Scientist: The target is a DUF5753 domain-containing protein from Actinomycetes, possibly just one domain of it: MGVDVVLVRVERKGTSPKRRHARQVAVVLDTQDRFARLCVSSSLPMLSRADPYGTLVLTRQETNQFVSEVEAESVRSEDPELKDLLGEVLGLARCCEAQEGSELRLEGD

The starting nanobody, numbered sequentially like the target, is: EVQLVESGGGLVQAGGSLRLSCVASGITRDLINMAWYRQPPGNERDWVATILRRIEIYADSVKGRFTVSRDNAKNTLYLQMNSLEPEDTATYYCWDLWYDIWGQGTLVTVSS

Backbone model:
Amino acid sequence: MGVDVVLVRVERKGTSPKRRHARQVAVVLDTQDRFARLCVSSSLPMLSRADPYGTLVLTRQETNQFVSEVEAESVRSEDPELKDLLGEVLGLARCCEAQEGSELRLEGD
Amino acid sequence: EVQLVESGGGLVQAGGSLRLSCVASGITRDLINMAWYRQPPGNERDWVATILRRIEIYADSVKGRFTVSRDNAKNTLYLQMNSLEPEDTATYYCWDLWYDIWGQGTLVTVSS
């Protein structure tokens, strides 16, 4: 049920616009389903899109909105374990924003 | 009041090494999610490295040459910079994600 947050580096190989090579740079594991449960219960635009049984790849614009939503949830939460996890998720999302060619993926089971 | 103070900058020859420190004061929790940024002369601020609880992430331009680390007993974030190049010349800033605060910066100049 967990939703892992994965930072991916995407590179083009050769001159073909369709040829992509993706490399996993880092992952924040949702080992206790805390992030998945937050996403499933959320009404926020990006968090509510996470699929605990699939993969969601965020565009850069979507990642910007996702960062805002994770910040808001981190401030609201009274669960220190969730706050710590959201801090790591936020860190990965900001790295995605900071470097072109990066993607943020929300990976369910 | 939480404050971040960078130090360790200076002039170094290309190929050399330098270790930057960022000391936090006025904090009530461990330094967990921290980052280094740099601003080259006449340019915009660029991301360098991020350290999370168990993950270290680097910009492509510094990966393999720079290492970020943290010593929570000293409330200090470090950036070890090896194999320095003239393109690494910049003012280096630390950033605390939790408090959303920046240090004042420390200048690194790499001569060819």

Colleague: Every structure and binding outcome here is predicted by computation, not measured.

Scientist: With L97E in the binder's CDR3, is binding tightened or loosened?

Colleague: Tightened, by the look of the prediction. L97 only grazes the target helix around G87, L90, G91 and R94. Glutamate rests against R94 and forms a salt bridge with it, which likely outweighs the loss of the bridge from binder R29 to target D84. Binder Y58 and D60 also gain hydrogen bonds to target R9 and Q99. This design becomes the parent sequence.

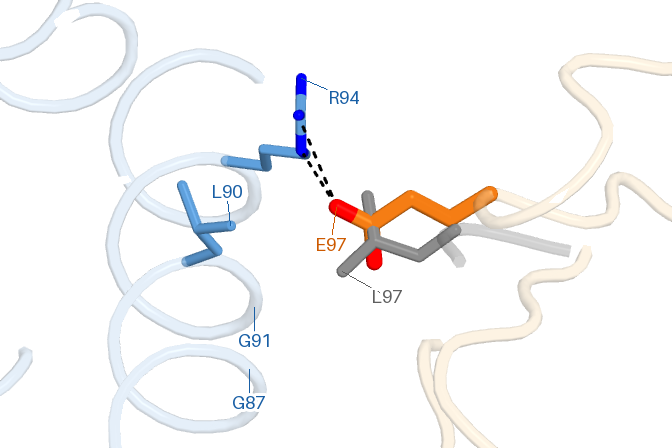
L97E near target G87, L90, G91 and R94, with the old side chain gray, the new one orange and target residues blue. Only one of the repeated predictions is pictured each time, with dashes for its possible hydrogen bonds; a bond that most other predictions lack is treated as absent in the text.

Scientist: If the parent sequence acquires I55T and E97L, which direction would binding move?

Colleague: Sharply downward, the prediction says. In CDR2, I55 brushes the target's A26–V28 strand and L92, whereas threonine finds no lasting contact. Leucine at 97 gives up the salt bridge to target R94. Either edit could contribute, and neither is kept.

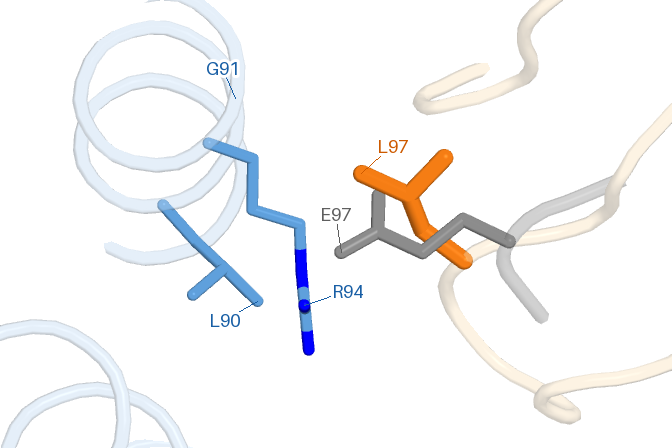
E97L beside target L90, G91 and R94.

Scientist: Is a design with L52P and I57S better, worse or the same?

Colleague: Much worse, as modelled, with no reliable placement on the target. In the parent sequence, these CDR2 residues make close contacts: L52 with target E88 and G91, and I57 with the hydrophobic patch of L7, A26, L92 and C95. Serine offers that patch little, and proline may distort the loop.

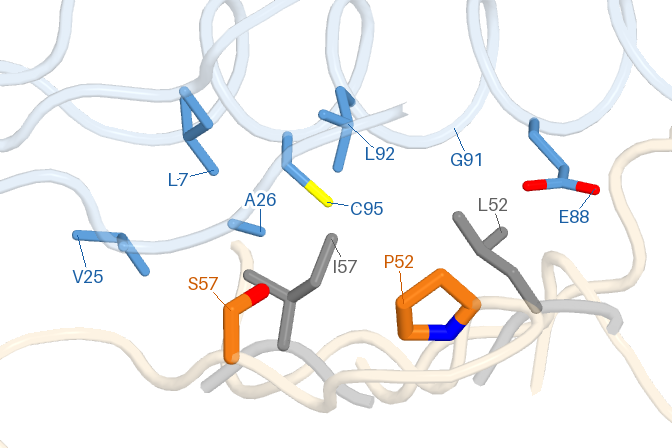
I57S and L52P with target L7, V25, A26, E88, G91, L92 and C95.

Scientist: True or false: a design with L52F, I57L and E97L binds less tightly than the parent sequence.

Colleague: True, far less tightly in the prediction, and its position is uncertain. Both CDR2 residues stay hydrophobic but change shape, while 97 loses the charge that pairs with target R94. I can't separate those effects.

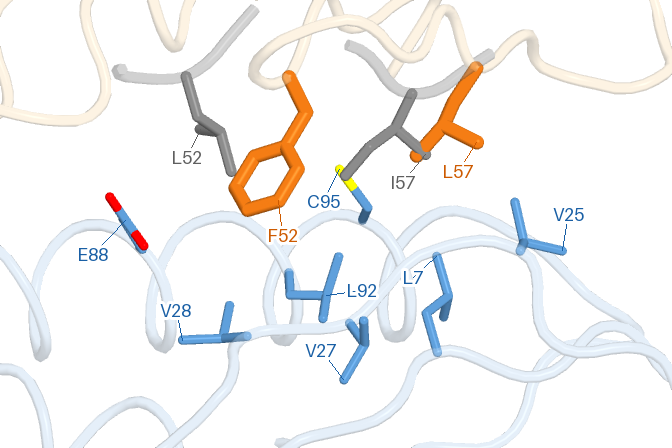
I57L and L52F with target L7, V25, V27, V28, E88, L92 and C95.

Scientist: Do N33H and E97K tighten or loosen binding?

Colleague: They loosen it greatly, going by a model that cannot settle on a complex. N33, in CDR1, hydrogen-bonds to the backbone of target G87, and a bulkier histidine may not fit there. Lysine would put a positive charge by target R94, plausibly turning attraction into repulsion.

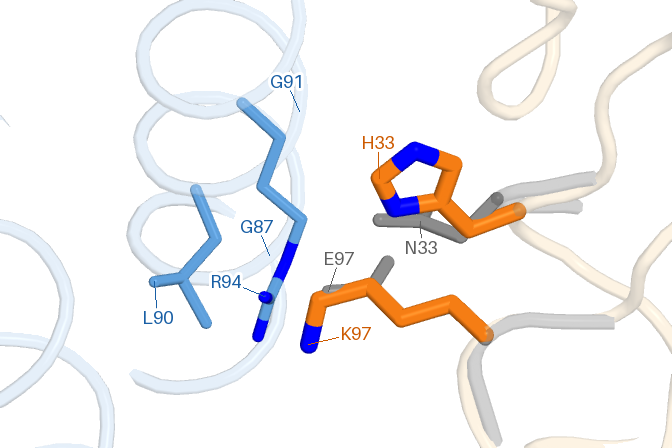
E97K and N33H, overlaid on the parent sequence's pose, near target G87, L90, G91 and R94.

Scientist: Suppose the parent sequence takes I55V, I57L and E97L. Where does binding go?

Colleague: Well down, by prediction. V55 settles against target A26, but L57 keeps L7 and C95 while losing A26 and L92. L97 lies against target L90 and R94 without a salt bridge, and binder N33 and Y58 lose their hydrogen bonds. The added hydrophobic contact apparently doesn't make up for these losses.

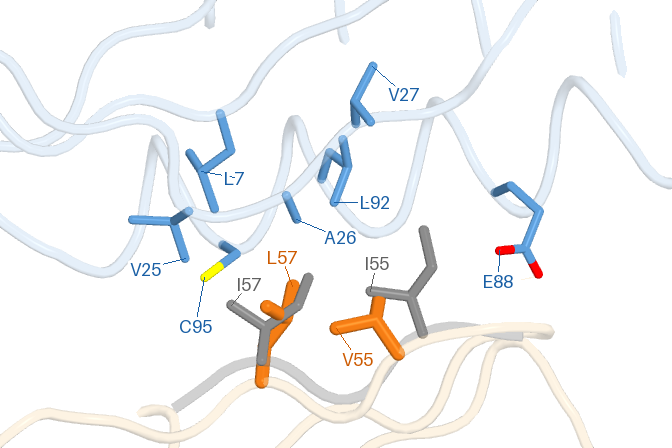
I57L and I55V with target L7, V25, A26, V27, E88, L92 and C95.

Scientist: How does a design with L52I and I57T compare: better, worse or the same?

Colleague: The prediction is far worse, with no dependable binding arrangement. These edits look mild, but isoleucine moves the branch point of the side chain facing target E88 and G91, and threonine brings a hydroxyl to the hydrophobic patch. Together they suggest that CDR2 needs a close fit.

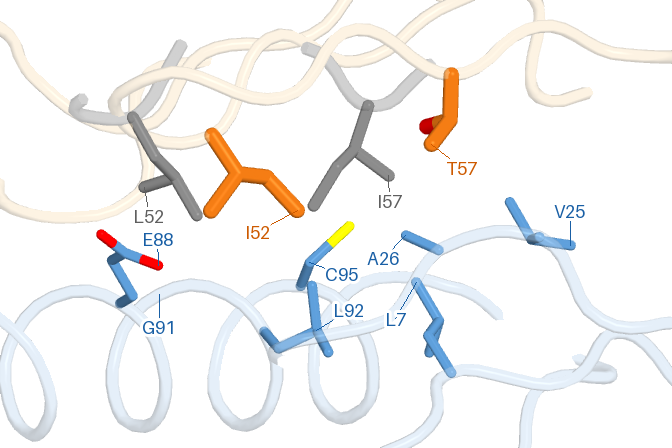
I57T and L52I with target L7, V25, A26, E88, G91, L92 and C95.

Scientist: True or false: R54I, I57L and E97R together weaken binding.

Colleague: True, and heavily, according to the model, which finds no convincing placement. Binder R54 has only a glancing contact with target E88 to lose, and I57L reshapes a well-seated side chain. Arginine at 97 facing target R94 is my main suspect, though this design doesn't isolate it.

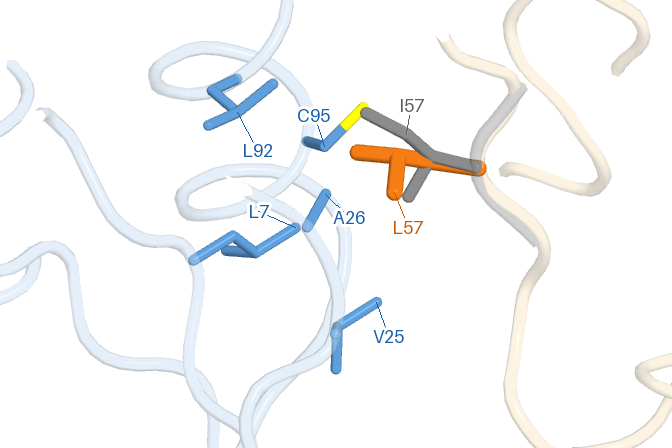
I57L, overlaid on the parent sequence's pose, with target L7, V25, A26, L92 and C95.

Scientist: With I55F alone, is binding tightened or loosened?

Colleague: Loosened, as computed. The ring lies against target A26 and V27, which isoleucine only skims, and binder R53 gains a salt bridge to target E88. However, binder I57 loses touch with target L92. The contacts don't clearly explain the decline.

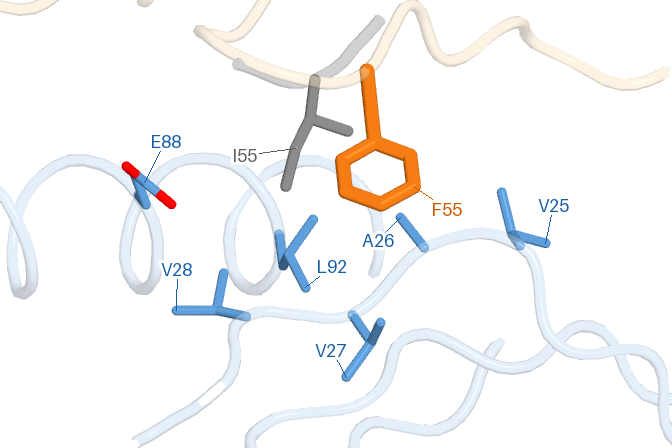
I55F with target V25, A26, V27, V28, E88 and L92.

Scientist: And if the parent sequence acquires only E97M, which way does binding move?

Colleague: Downward, the model suggests. Methionine contacts target G91 but cannot form glutamate's salt bridge with R94. The hydrogen bonds from binder Y58 to target R9 and from D60 to Q99 go too. As a lone edit, this supports the value of a negative charge at 97.

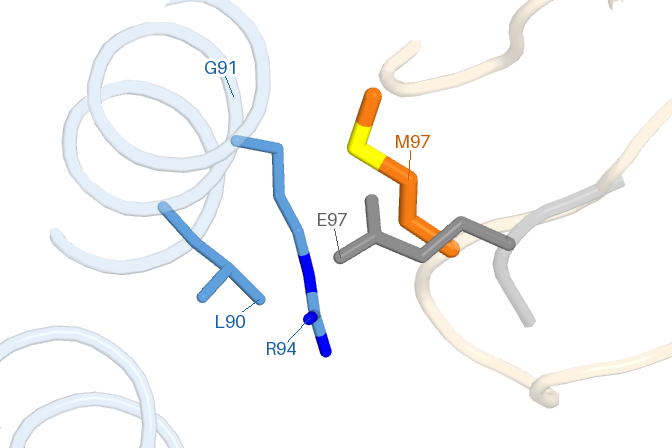
E97M beside target L90, G91 and R94.

Scientist: Is the design with N33D and A59M better, worse or the same?

Colleague: Better, in the prediction, so it becomes the parent sequence. D33 sits against target G87 but loses asparagine's hydrogen bond and comes near the like-charged E88. M59, in CDR2, just brushes target Q99. Neither obviously helps directly. The gain may come from elsewhere, as binder R53 and E97 add hydrogen bonds with target E88 and G91.

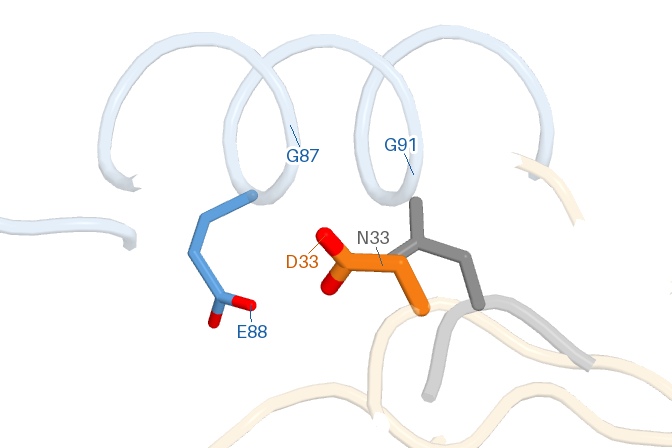
N33D beside target G87, E88 and G91.

Scientist: True or false: the I57R design binds less tightly than this parent sequence.

Colleague: True, with a large predicted loss and no trustworthy complex. I57 now nestles against target A26 and C95. A long, charged arginine presumably can't be accommodated on that hydrophobic surface, and here a single edit is enough.

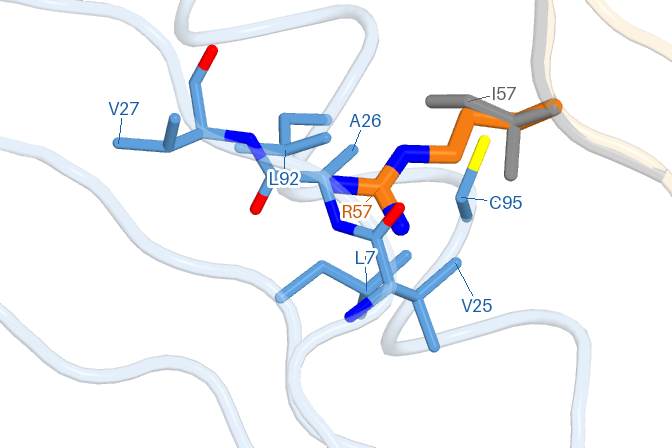
I57R, overlaid on the parent sequence's pose, with target L7, V25, A26, V27, L92 and C95.

Scientist: Does I55F tighten or loosen binding in the current parent sequence?

Colleague: Seemingly neither, as modelled. The ring again reaches target A26 and V27. Binder L52 and I57 gain contacts with target L92 and V25, but binder R53 loses its salt bridge to D84. Extra bulk at 55 brings no advantage in either background, so isoleucine stays.

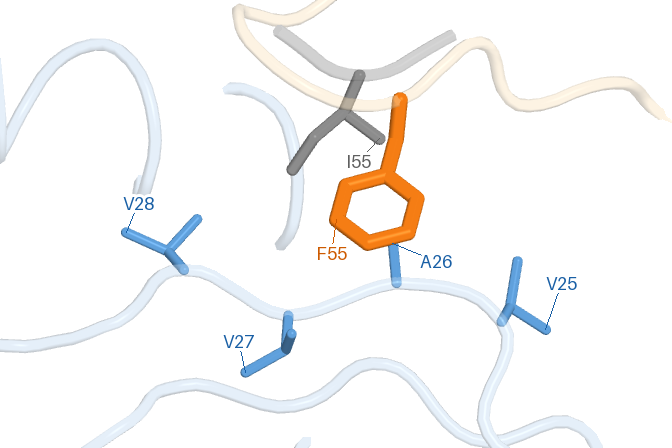
I55F along target V25, A26, V27 and V28.

Scientist: Imagine adding R53K, R54G and Y58W in CDR2. Which direction would binding take?

Colleague: Steeply downward, most likely, and the model can't place the binder with confidence. R53 has a salt bridge to target D84 and a backbone hydrogen bond to E88, while R54 and Y58 are marginal contacts. Lysine keeps the charge but may lack the reach, and glycine may make the loop too flexible.

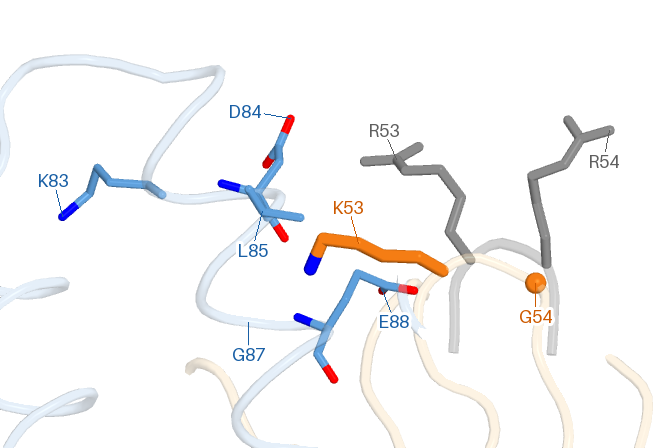
R53K and R54G, overlaid on the parent sequence's pose, near target K83, D84, L85, G87 and E88.

Scientist: Better, worse or the same with I32N, M59A and E97M?

Colleague: Far worse, by prediction. N32, in CDR1, loses isoleucine's faint contact with target E88, and position 59 grazes Q99 either way. M97 lies along target G87, L90 and R94 but forfeits the R94 salt bridge and the hydrogen bond to G91's backbone. That fits the earlier E97M result, though the other edits may add to the drop.

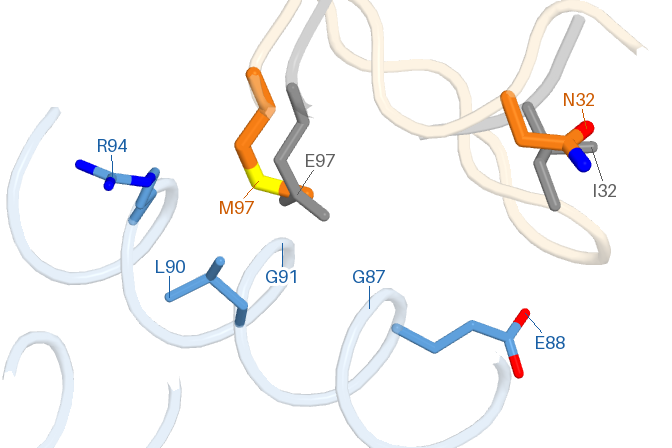
E97M and I32N with target G87, E88, L90, G91 and R94.

Scientist: True or false: L52D, R53Y and R54N give weaker binding than the parent sequence.

Colleague: True, much weaker as computed, with no credible bound position. Aspartate replaces a leucine that rests on target G91, and both arginines leave the vicinity of target D84 and E88. A more negative loop probably suits that acidic stretch poorly.

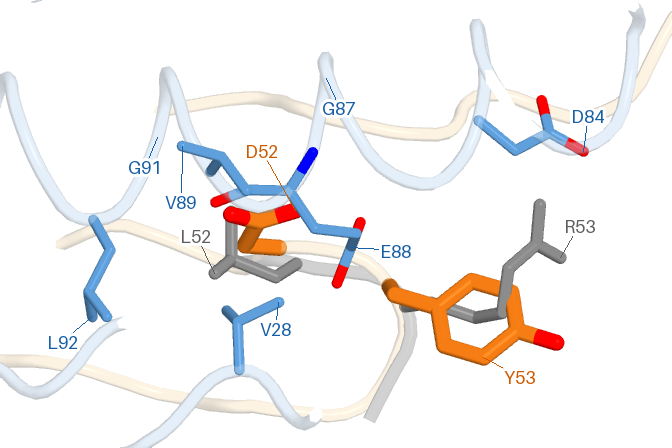
L52D and R53Y, overlaid on the parent sequence's pose, with target V28, D84, G87, E88, V89, G91 and L92.

Scientist: With D33N, E56T and D100L, is binding tightened or loosened?

Colleague: Tightened, the prediction indicates, and this is the new parent sequence. The restored N33 removes the like-charge pairing with target E88, hydrogen-bonds to D84's side chain and backbone, and fits against G87 and E88. Position 56 has no stable contact before or after. In CDR3, L100 lightly meets target E71, V75, L90 and R94, where aspartate made no lasting contact. Shedding negative charge may help, but no edit can be credited alone.

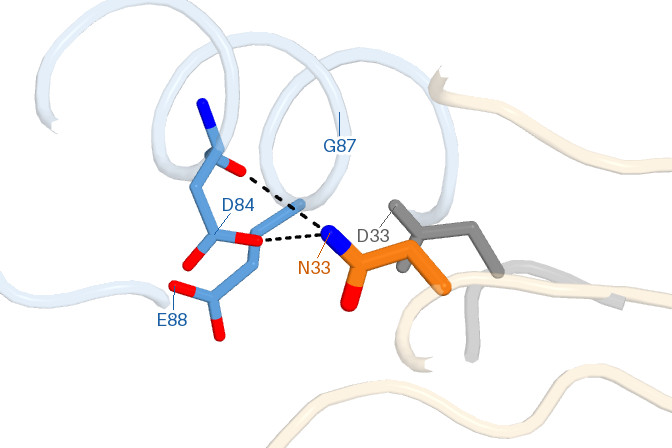
D33N beside target D84, G87 and E88.

Scientist: Should the parent sequence acquire M59N, W95Q and E97Q, where would binding head?

Colleague: A long way down, in the model. Position 59 still only skims target Q99. In CDR3, W95 leans on target R94, and glutamine there loses the contact. Q97 still touches and hydrogen-bonds with R94 but has no charge for a salt bridge. Weakening both holds on that arginine is a plausible cause, and binder R29 also loses its bridge to target D84.

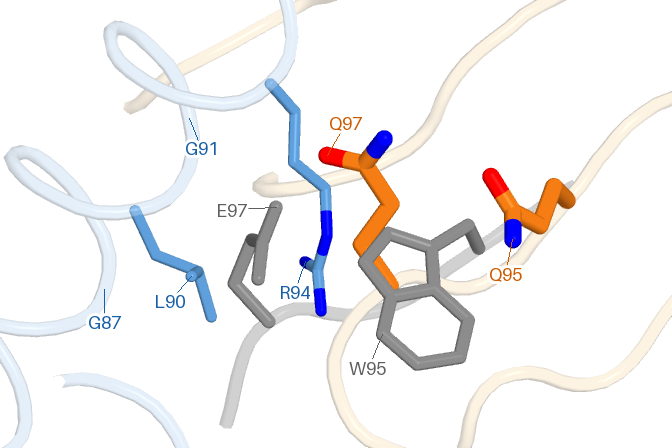
E97Q and W95Q with target G87, L90, G91 and R94.

Scientist: Is I57L by itself better, worse or the same?

Colleague: About the same, as predicted, so the parent sequence stays. Leucine keeps target C95 and loses A26, while binder L52 regains G91. Leucine is tolerated here, which hints that the accompanying edits drove the earlier drops, although the background was different then.

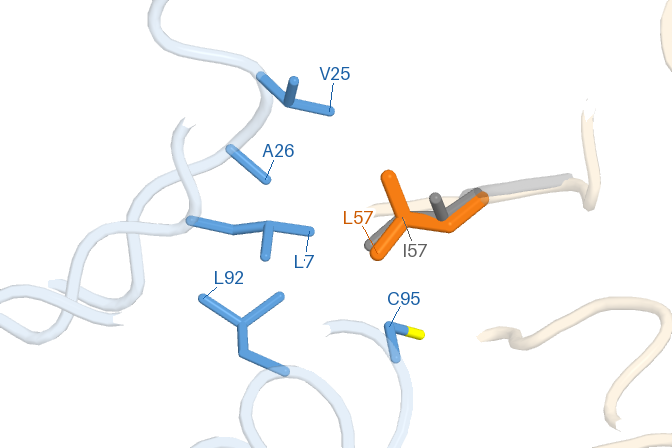
I57L with target L7, V25, A26, L92 and C95.

Scientist: Which design is best overall?

Colleague: The one carrying E56T, A59M, L97E and D100L relative to the start. It is predicted to bind far better than the starting nanobody, with a confidently modelled interface: EVQLVESGGGLVQAGGSLRLSCVASGITRDLINMAWYRQPPGNERDWVATILRRITIYMDSVKGRFTVSRDNAKNTLYLQMNSLEPEDTATYYCWDEWYLIWGQGTLVTVSS

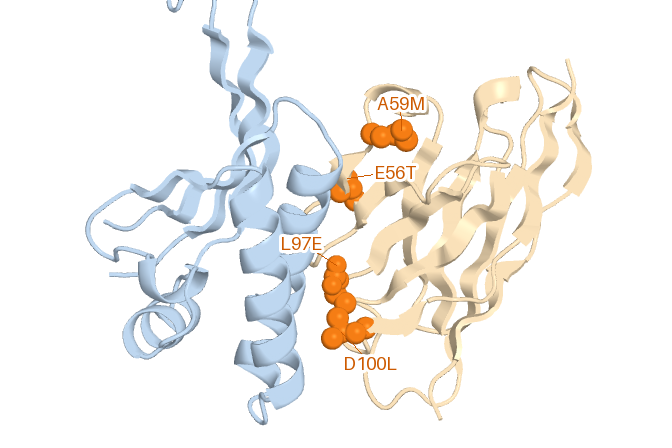
The whole final complex, with the target pale blue, the binder pale orange and side chains that differ from the start as orange spheres.

Scientist: So what does this target want from a binder?

Colleague: The predictions favor matched charges along its helix and a snug hydrophobic fit beside it. Target R94 is best served by glutamate at binder 97, with W95 alongside. Target D84 pairs with binder R29 and R53 and hydrogen-bonds with N33, although aspartate at 33 also appears in an improved design. Binder L52, I55 and I57 cover the surface around target A26, L92 and C95, with leucine an acceptable alternative at 57. Binder W47 against target C95, A98 and Q99, W98 against P80, K83 and D84, and D60 paired with R9 complete the interface, though no edit tests them.

The predictions argue most directly against losing the negative charge at 97 or putting arginine at 57, and they show no benefit from phenylalanine at 55. On the less certain evidence of combined edits, they also favor leaving L52, R53 and W95 alone and keeping small polar side chains away from 57.